Interviewer: The target is the BRCT domain of DNA ligase 1 from Opitutus terrae: NSGSALAGKTFVLTGTLPTLTRDEATAQIEAAGGKVSSGVSKKTSYVLAGEEAGSKLEKARALAVPVIDEAEFLRLLSGG

The starting binder is a nanobody: EVQLVESGGGLVQPGGSLTLSCAASGFNSSNVVMAWYRQAPGKKRELVAYILNEHFAGYMKSVKGRFTISRDNAKNSVYLQMNSLRAEDTAVYYCAAPLGPDRPTYWGQGTLVTVSS

The two are predicted to dock like this:
């Protein structure tokens, strides 16, 4: 479950997550086969948002990119 | 059927320690994320700690260094070792099993921890 749960998925991180730093979240996403990018685009799979998330949320909505919190991220990591 | 049963809560003085346990049944917990949340009176439930495997665990900032999440795969159980407890740690603690993107997160009934002098 750790090597491919997020394969083909691109994340943008914004705000402060409850338990993970940006570096920790990036490491976990990459270990699960995903990628992290700095900006939201039509190719972005998810915006992972913590507290005090900013303009990236507005861009996510404009581009119809799903916004998830850390709890939803944990469900994705469990992958099945 | 999925069940999560928490135990180990109680009344403890500031600076004290408790170990919470979560016994899982109806699924193999070793292959999924397991988490502890807490809910203090009048507050929203918040993620305290989670564990995917021995290399991937996370802790909320206020508990990092004081709490340790662990699992015992032979017992299908997850633990939260809580040290250096503070009044702000008072809450009902819930074990949670986020079993995948297409399933709801499963919750136990909670165990109360009260930290008071």
């Amino acid at each position: 479950n750790s090597g491919s749960a997020l394969a083909g998925k691109t994340f943008v991180l914004t705000g402060t997550l409850p338990t993970l730093t940006r570096d920790e979240a990036t490491a976990q996403i990459e270990a699960a086969g995903g990628k992290v990018s700095s900006g939201v685009s039509k190719k972005t799979s998810y915006v992972l948002a913590g507290e005090e998330a900013g303009s990236k949320l507005e861009k996510a909505r404009a581009l119809a990119v799903p916004v998830i919190d850390e709890a939803e991220f944990l469900r994705l990591l469990s992958g099945g | 059927e999925v069940q999560l049963v928490e135990s180990g809560g109680g009344l403890v003085q500031p600076g004290g320690s408790l170990t919470l346990s979560c016994a899982a049944s109806g699924f193999n917990s070793s292959n999924v994320v397991m988490a502890w949340y807490r809910q203090a009176p009048g507050k929203k439930r918040e993620l305290v700690a989670y564990i995917l495997n021995e290399h991937f665990a996370g802790y909320m900032k206020s508990v990092k260094g004081r709490f340790t999440i662990s699992r015992d795969n032979a017992k299908n159980s997850v633990y939260l070792q809580m040290n250096s407890l503070r009044a702000e740690d008072t809450a009902v603690y819930y074990c949670a099993a986020p079993l995948g993107p297409d399933r709801p997160t499963y919750w136990g009934q909670g165990t109360l921890v009260t930290v008071s002098s």

With each chain numbered sequentially, not by an antibody scheme, where do they meet?

Designer: The site joins the target's Thr19 and Leu20 loop to helical stretches around Gln28 and Leu74. The binder's Val33, Leu47, Tyr50 and Pro98 surround target Leu74, and its Lys64 forms a salt bridge with target Glu24. All structures and binding effects here are computed, with nothing measured.

Interviewer: What does p.Pro98Arg do in CDR3?

Designer: Predicted affinity falls sharply. Proline rests against target Leu74 and Arg75, with a backbone hydrogen bond to Ser78. The candidate has no reliable pose, but a long, positive side chain plausibly fits badly beside target Arg75. The start remains the template, meaning the best design so far.

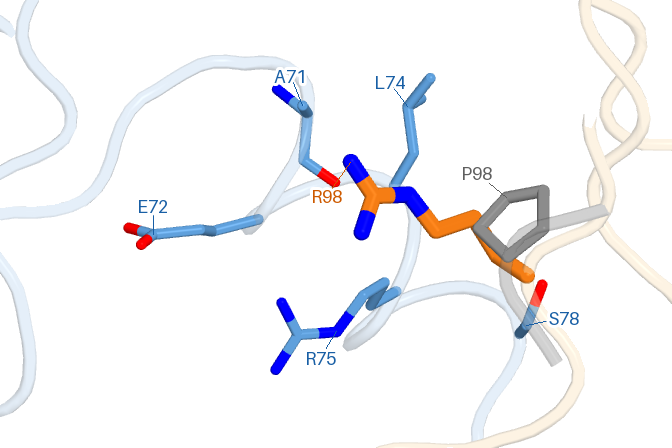
The p.Pro98Arg variant is overlaid on the earlier pose, with the old side chain gray, the new one orange, and target residues including Leu74, Arg75 and Ser78 blue. Dashes in these pictures mark polar contacts in a single prediction; the text follows the consensus of the predictions, so the two can differ.

Interviewer: And p.Phe56Ile in CDR2?

Designer: The predicted effect is positive, and this becomes the template. Isoleucine keeps the ring's contacts with target Gln28 and Ala31 and adds Leu77. Binder Ala57 gains a backbone hydrogen bond to target Gln28. These gains may outweigh binder Tyr50 losing target Leu20.

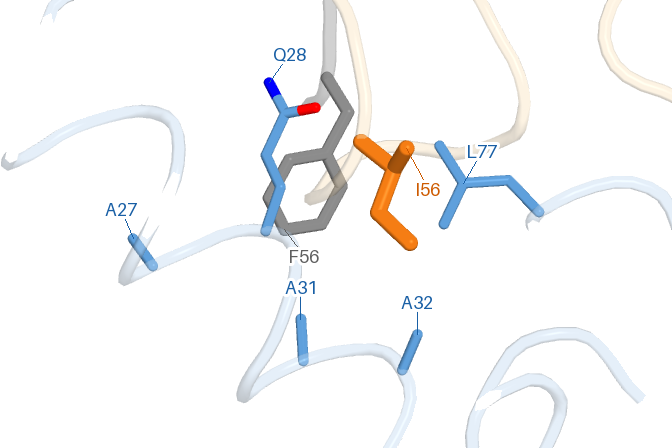
The p.Phe56Ile substitution appears with target Gln28, Ala31 and Leu77.

Interviewer: What about p.Gly58Glu in CDR2 with p.Pro101Met in CDR3?

Designer: Computed binding goes down steeply. Methionine keeps proline's contact with target Leu76 and adds packing and a backbone hydrogen bond at Arg75. Glutamate only grazes target Gln28, however, and binder Ile56 and Ala57 lose their hold on that residue. Disturbing CDR2 may cost more than CDR3 gains.

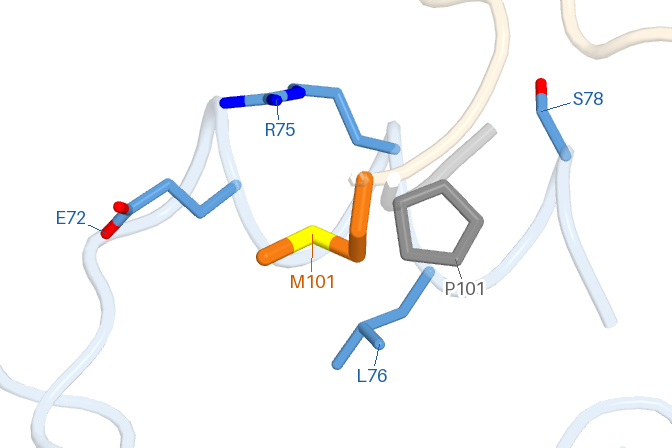
Here p.Pro101Met is shown with target Arg75 and Leu76.

Interviewer: How about p.Val33Thr in CDR1 with p.Gly100Tyr in CDR3?

Designer: The pair is predicted to diminish binding greatly, leaving no dependable pose. Valine lies against target Leu74 and Leu77, while glycine skims Arg75 and Ser78. A hydroxyl among leucines or a ring in glycine's small space could be responsible.

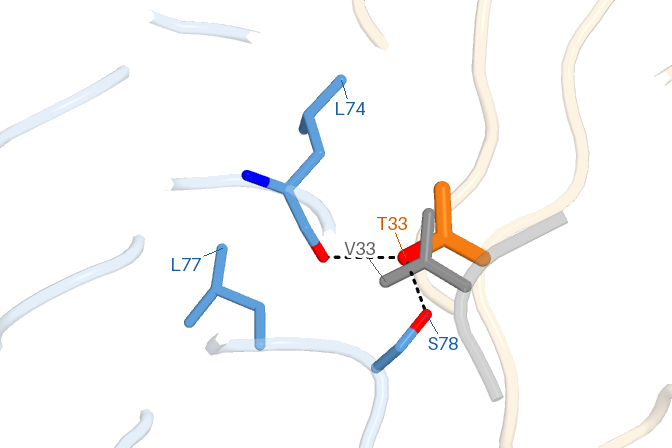
Target Leu74, Leu77 and Ser78 accompany p.Val33Thr.

Interviewer: And p.Asn31Phe in CDR1 with p.Tyr59Val in CDR2?

Designer: Predicted affinity falls. Phenylalanine, like asparagine, only brushes target Ser78, and valine loses tyrosine's faint contact with Thr19. Binder Val33 gains target Ser78, but binder Ile56 loses target Leu77. These small shifts single out neither substitution.

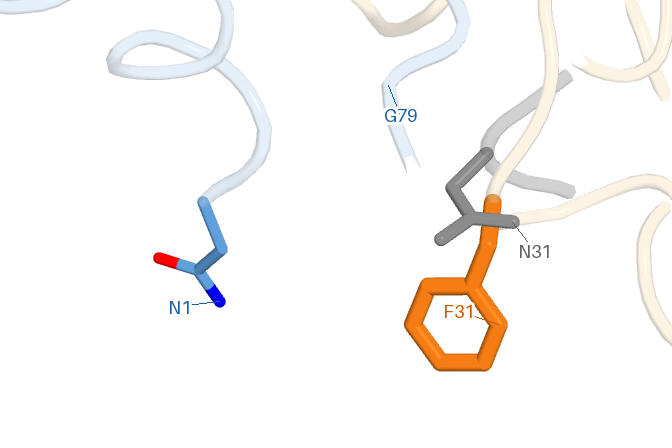
The p.Asn31Phe substitution is drawn with target Asn1 and Gly79.

Interviewer: What if CDR1 takes p.Val32Gln and p.Val33Tyr?

Designer: The predicted effect is strongly negative. The valines cover target Leu74, Leu77 and Ser78. Tyrosine may be too large here, though the candidate cannot be placed with confidence.

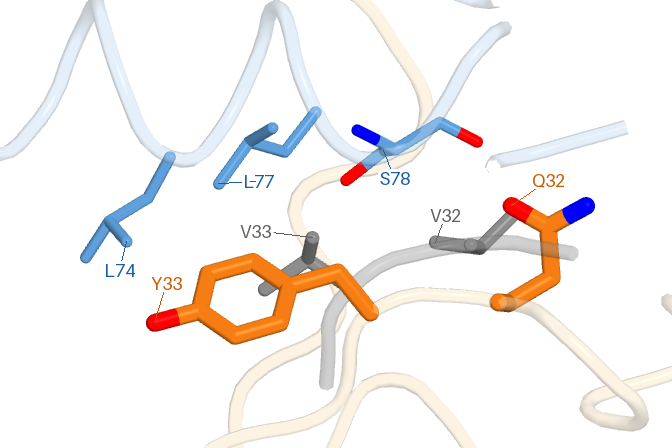
Both p.Val32Gln and p.Val33Tyr appear with target Leu74, Leu77 and Ser78.

Interviewer: And p.Tyr50Glu in CDR2 with p.Gly100Tyr?

Designer: Computed binding goes far down, with no trustworthy pose. Binder Tyr50 hydrogen-bonds to target Gln28 and leans on Leu74, so glutamate might bury a charge against a hydrophobic surface. The added CDR3 ring could also contribute.

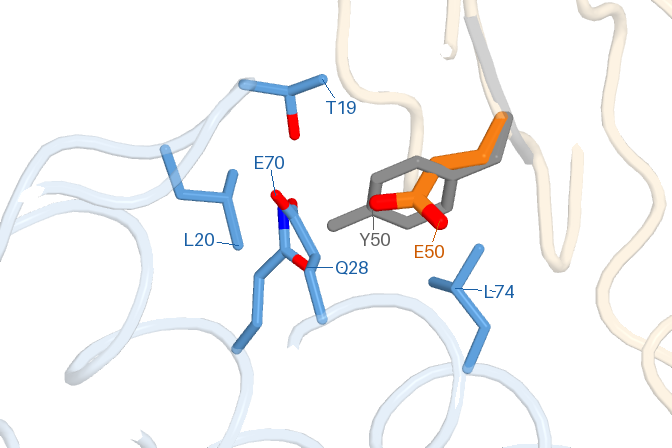
The p.Tyr50Glu variant is overlaid on the earlier pose beside target Gln28, Glu70 and Leu74.

Interviewer: What comes of p.Gly58Asp with p.Pro101Gly?

Designer: They are predicted to diminish binding. Aspartate presses against target Leu20 and Glu24, bringing like charges together. Glycine trades proline's packing on target Leu76 for a backbone hydrogen bond to Arg75. Repulsion or a looser loop could explain it.

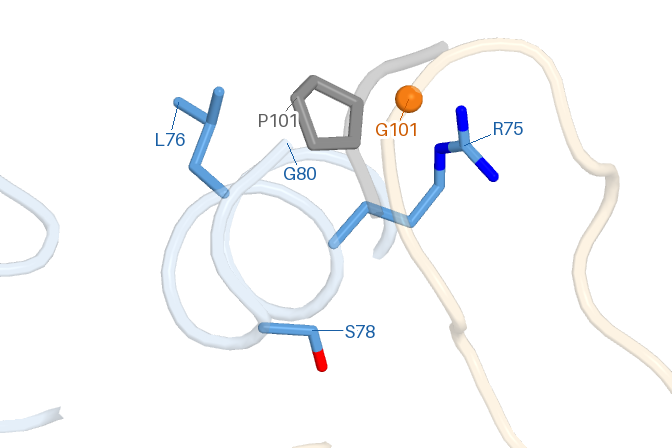
Here p.Pro101Gly is drawn with target Arg75 and Leu76.

Interviewer: And p.Tyr50His with p.Ile56Phe?

Designer: Predicted affinity rises, and both enter the template. Histidine keeps tyrosine's contacts with target Gln28 and Leu74, adding packing on Leu20 and a hydrogen bond to Thr19. Binder Tyr59 also bonds to target Thr19, backbone to backbone. Phenylalanine exchanges target Leu77 for Ala27, and binder Ala57 loses its bond. Since isoleucine outranks phenylalanine in the earlier comparison, histidine is the likelier contributor.

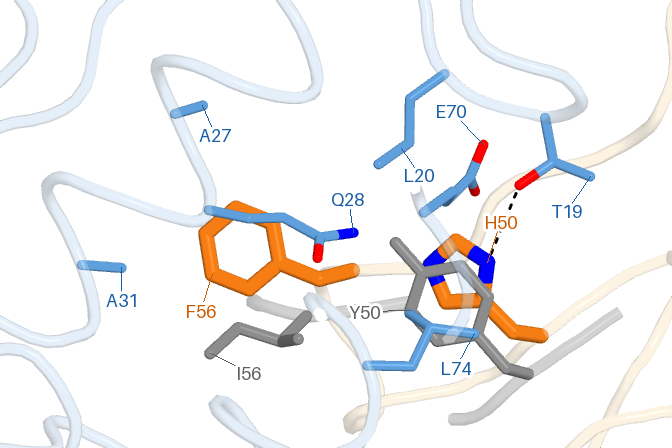
Both p.Tyr50His and p.Ile56Phe appear with target Thr19, Leu20, Ala27, Gln28 and Leu74.

Interviewer: What about p.Gly58Tyr with p.Pro101Gly?

Designer: The predicted effect is large and negative. Tyrosine reaches target Leu20 and Glu24, but binder His50 loses its bond to target Gln28, perhaps through crowding. Removing proline again gives up target Leu76, and CDR1 loses packing on target Leu77 and Ser78.

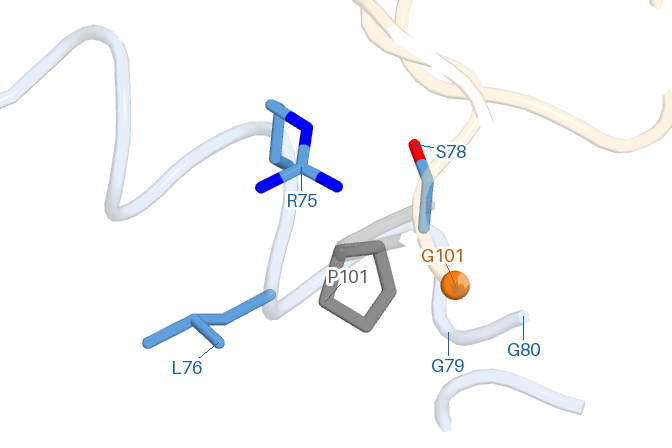
Target Arg75, Leu76 and Ser78 accompany p.Pro101Gly.

Interviewer: And p.Val32Phe with p.Phe56Ser?

Designer: Computed binding is about level, so the template stays. The new CDR1 ring keeps target Ser78 and adds Gly79. Serine replaces packing on target Ala27, Gln28 and Ala31 with a hydrogen bond to Gln28. Both may be tolerated, or their effects may cancel.

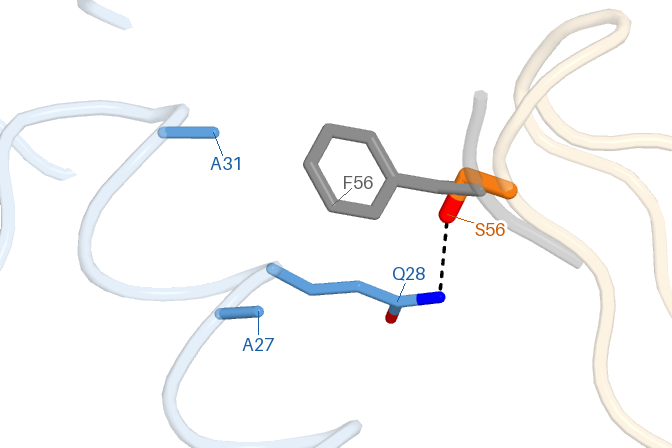
The p.Phe56Ser substitution appears with target Ala27, Gln28 and Ala31.

Interviewer: How does p.Val32Ser fare with p.Arg103Trp in CDR3?

Designer: Predicted affinity is essentially unchanged, and neither is kept. Serine touches target Ser78 more lightly than valine. Tryptophan preserves arginine's backbone hydrogen bond to target Arg75, which plausibly needs no particular side chain.

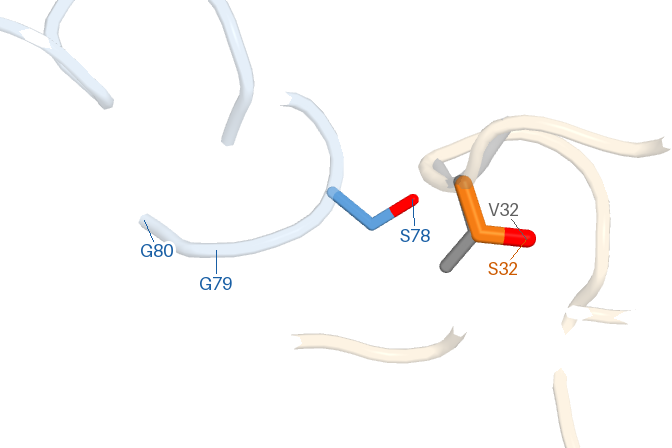
Here p.Val32Ser is shown with target Ser78, Gly79 and Gly80.

Interviewer: And p.Val33Leu with p.Tyr59Leu?

Designer: Predicted affinity falls a long way. Binder Leu59 retains the backbone bond to target Thr19. Binder Leu33 still meets target Leu74 and Leu77 but loses valine's backbone bond to Ser78, suggesting that its extra length displaces CDR1. Binder Val32 and Phe56 also shed contacts.

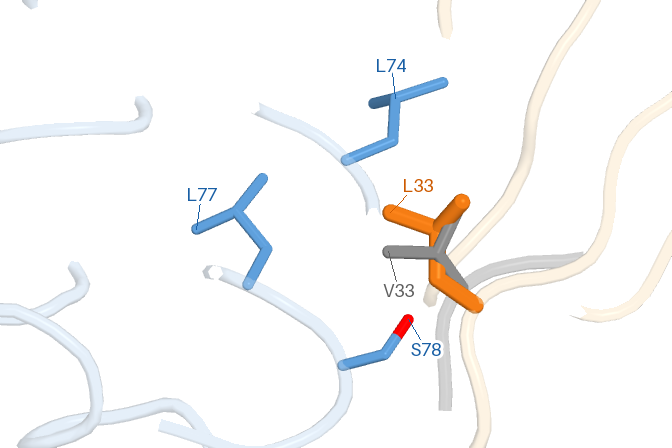
Target Leu74, Leu77 and Ser78 are drawn with p.Val33Leu.

Interviewer: What about p.Val32Ala with p.Phe56Leu?

Designer: This candidate is predicted to boost binding and becomes the template. Both side chains touch less: alanine only skims target Ser78, and leucine keeps Gln28 without Ala27 or Ala31. Yet binder Val33 now nestles against target Ser78, and binder His50 and Leu52 against target Gln28. Smaller residues may let their neighbours settle closer.

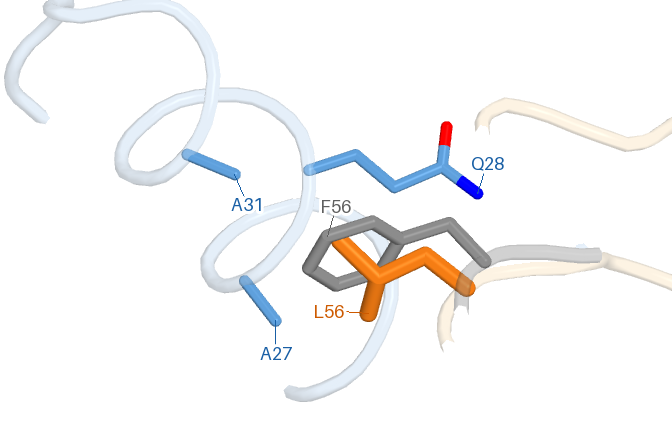
The p.Phe56Leu substitution is shown with target Ala27, Gln28 and Ala31.

Interviewer: And p.His50Tyr alone?

Designer: Computed binding goes down sharply, which isolates histidine's value. Tyrosine keeps target Leu20, Gln28 and Leu74, but the hydrogen bonds from binder positions 50 and 59 to target Thr19 disappear. The compact histidine ring seems better suited to bridging that loop and the helix.

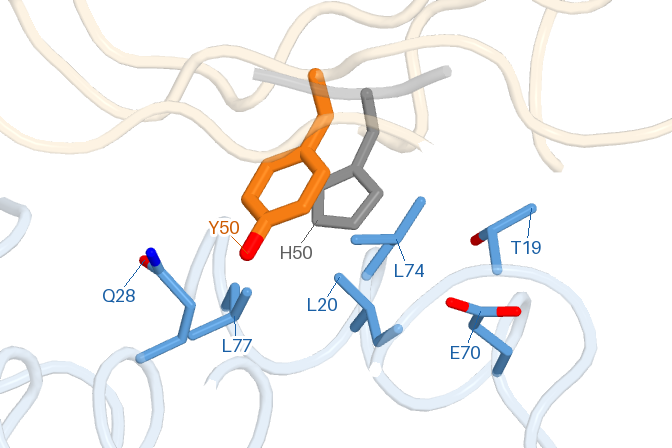
Here p.His50Tyr appears with target Thr19, Leu20, Gln28 and Leu74.

Interviewer: What if p.Pro98Leu accompanies p.His50Tyr?

Designer: The predicted effect is heavily negative. Tyrosine bonds to target Thr19 and Glu70, abandoning Gln28. Leucine meets target Glu72 and Arg75 instead of Leu74, and binder positions 33 and 98 lose their backbone bonds to target Ser78. The nanobody appears to shift across the site.

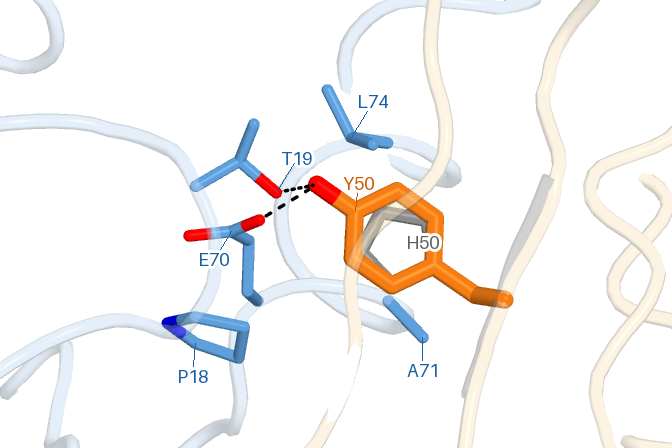
The old binder is overlaid on the new pose to show p.His50Tyr with target Thr19, Glu70, Ala71 and Leu74.

Interviewer: And p.Val33Tyr with p.Pro101Asp?

Designer: Predicted affinity falls steeply, and no convincing pose emerges. Tyrosine may overfill valine's place against target Leu74 and Leu77, while aspartate puts a charge where proline meets Leu76.

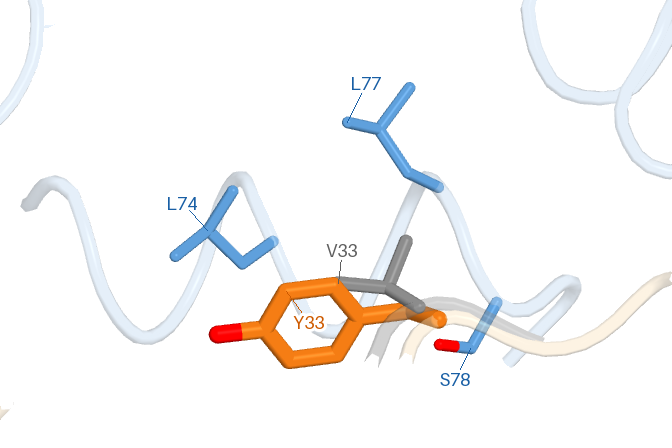
Target Leu74, Leu77 and Ser78 accompany p.Val33Tyr.

Interviewer: How about p.His50Tyr with p.Pro98Asp?

Designer: They are predicted to diminish binding severely. The pose is too uncertain to interpret, but the pair removes both histidine's bridge from target Thr19 to Gln28 and the proline ring against Leu74.

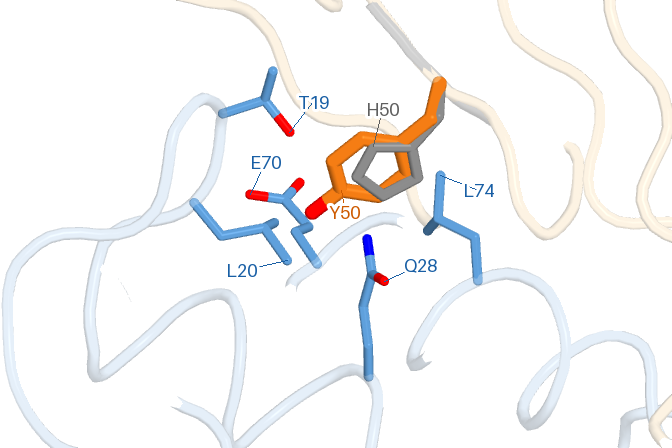
The p.His50Tyr variant is overlaid on the earlier pose beside target Thr19, Gln28 and Leu74.

Interviewer: Which candidate ranks highest overall?

Designer: The one carrying p.Val32Ala, p.Tyr50His and p.Phe56Leu relative to the start. Its predicted binding is far better than the start's, and its interface is modelled with confidence.

Its sequence is: EVQLVESGGGLVQPGGSLTLSCAASGFNSSNAVMAWYRQAPGKKRELVAHILNEHLAGYMKSVKGRFTISRDNAKNSVYLQMNSLRAEDTAVYYCAAPLGPDRPTYWGQGTLVTVSS

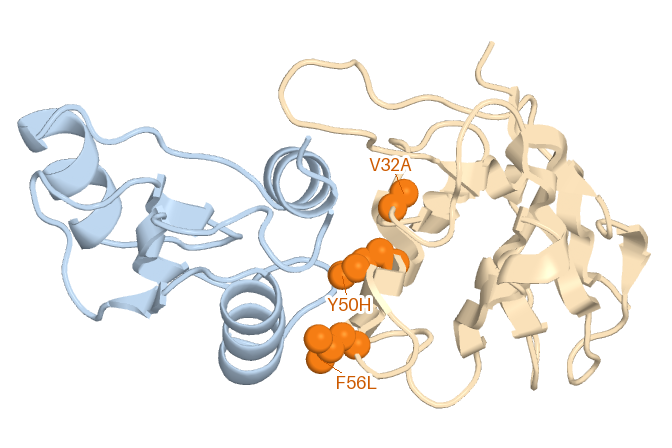
The whole complex shows the target in pale blue, the binder in pale orange, and the side chains changed from the start as orange spheres.

Interviewer: What does this target want from a binder?

Designer: The predictions favor hydrophobic packing around target Leu74 from binder Val33, Leu47 and Pro98, with backbone bonds from positions 33 and 98 to target Ser78. They favor histidine at binder position 50, linking target Thr19 and Gln28, supported by the backbone of binder Tyr59. A medium aliphatic side chain suits binder position 56, while position 32 seems permissive and can be small. Binder Lys64 keeps its salt bridge to target Glu24, though neither it nor Leu47 is varied.

The predictions disfavor replacing binder Pro98 or returning His50 to tyrosine. Candidates with larger or polar residues at binder position 33, side chains in place of Gly58 or Gly100, or replacements for Tyr59 or Pro101 also rank lower, although that evidence comes entirely from paired substitutions.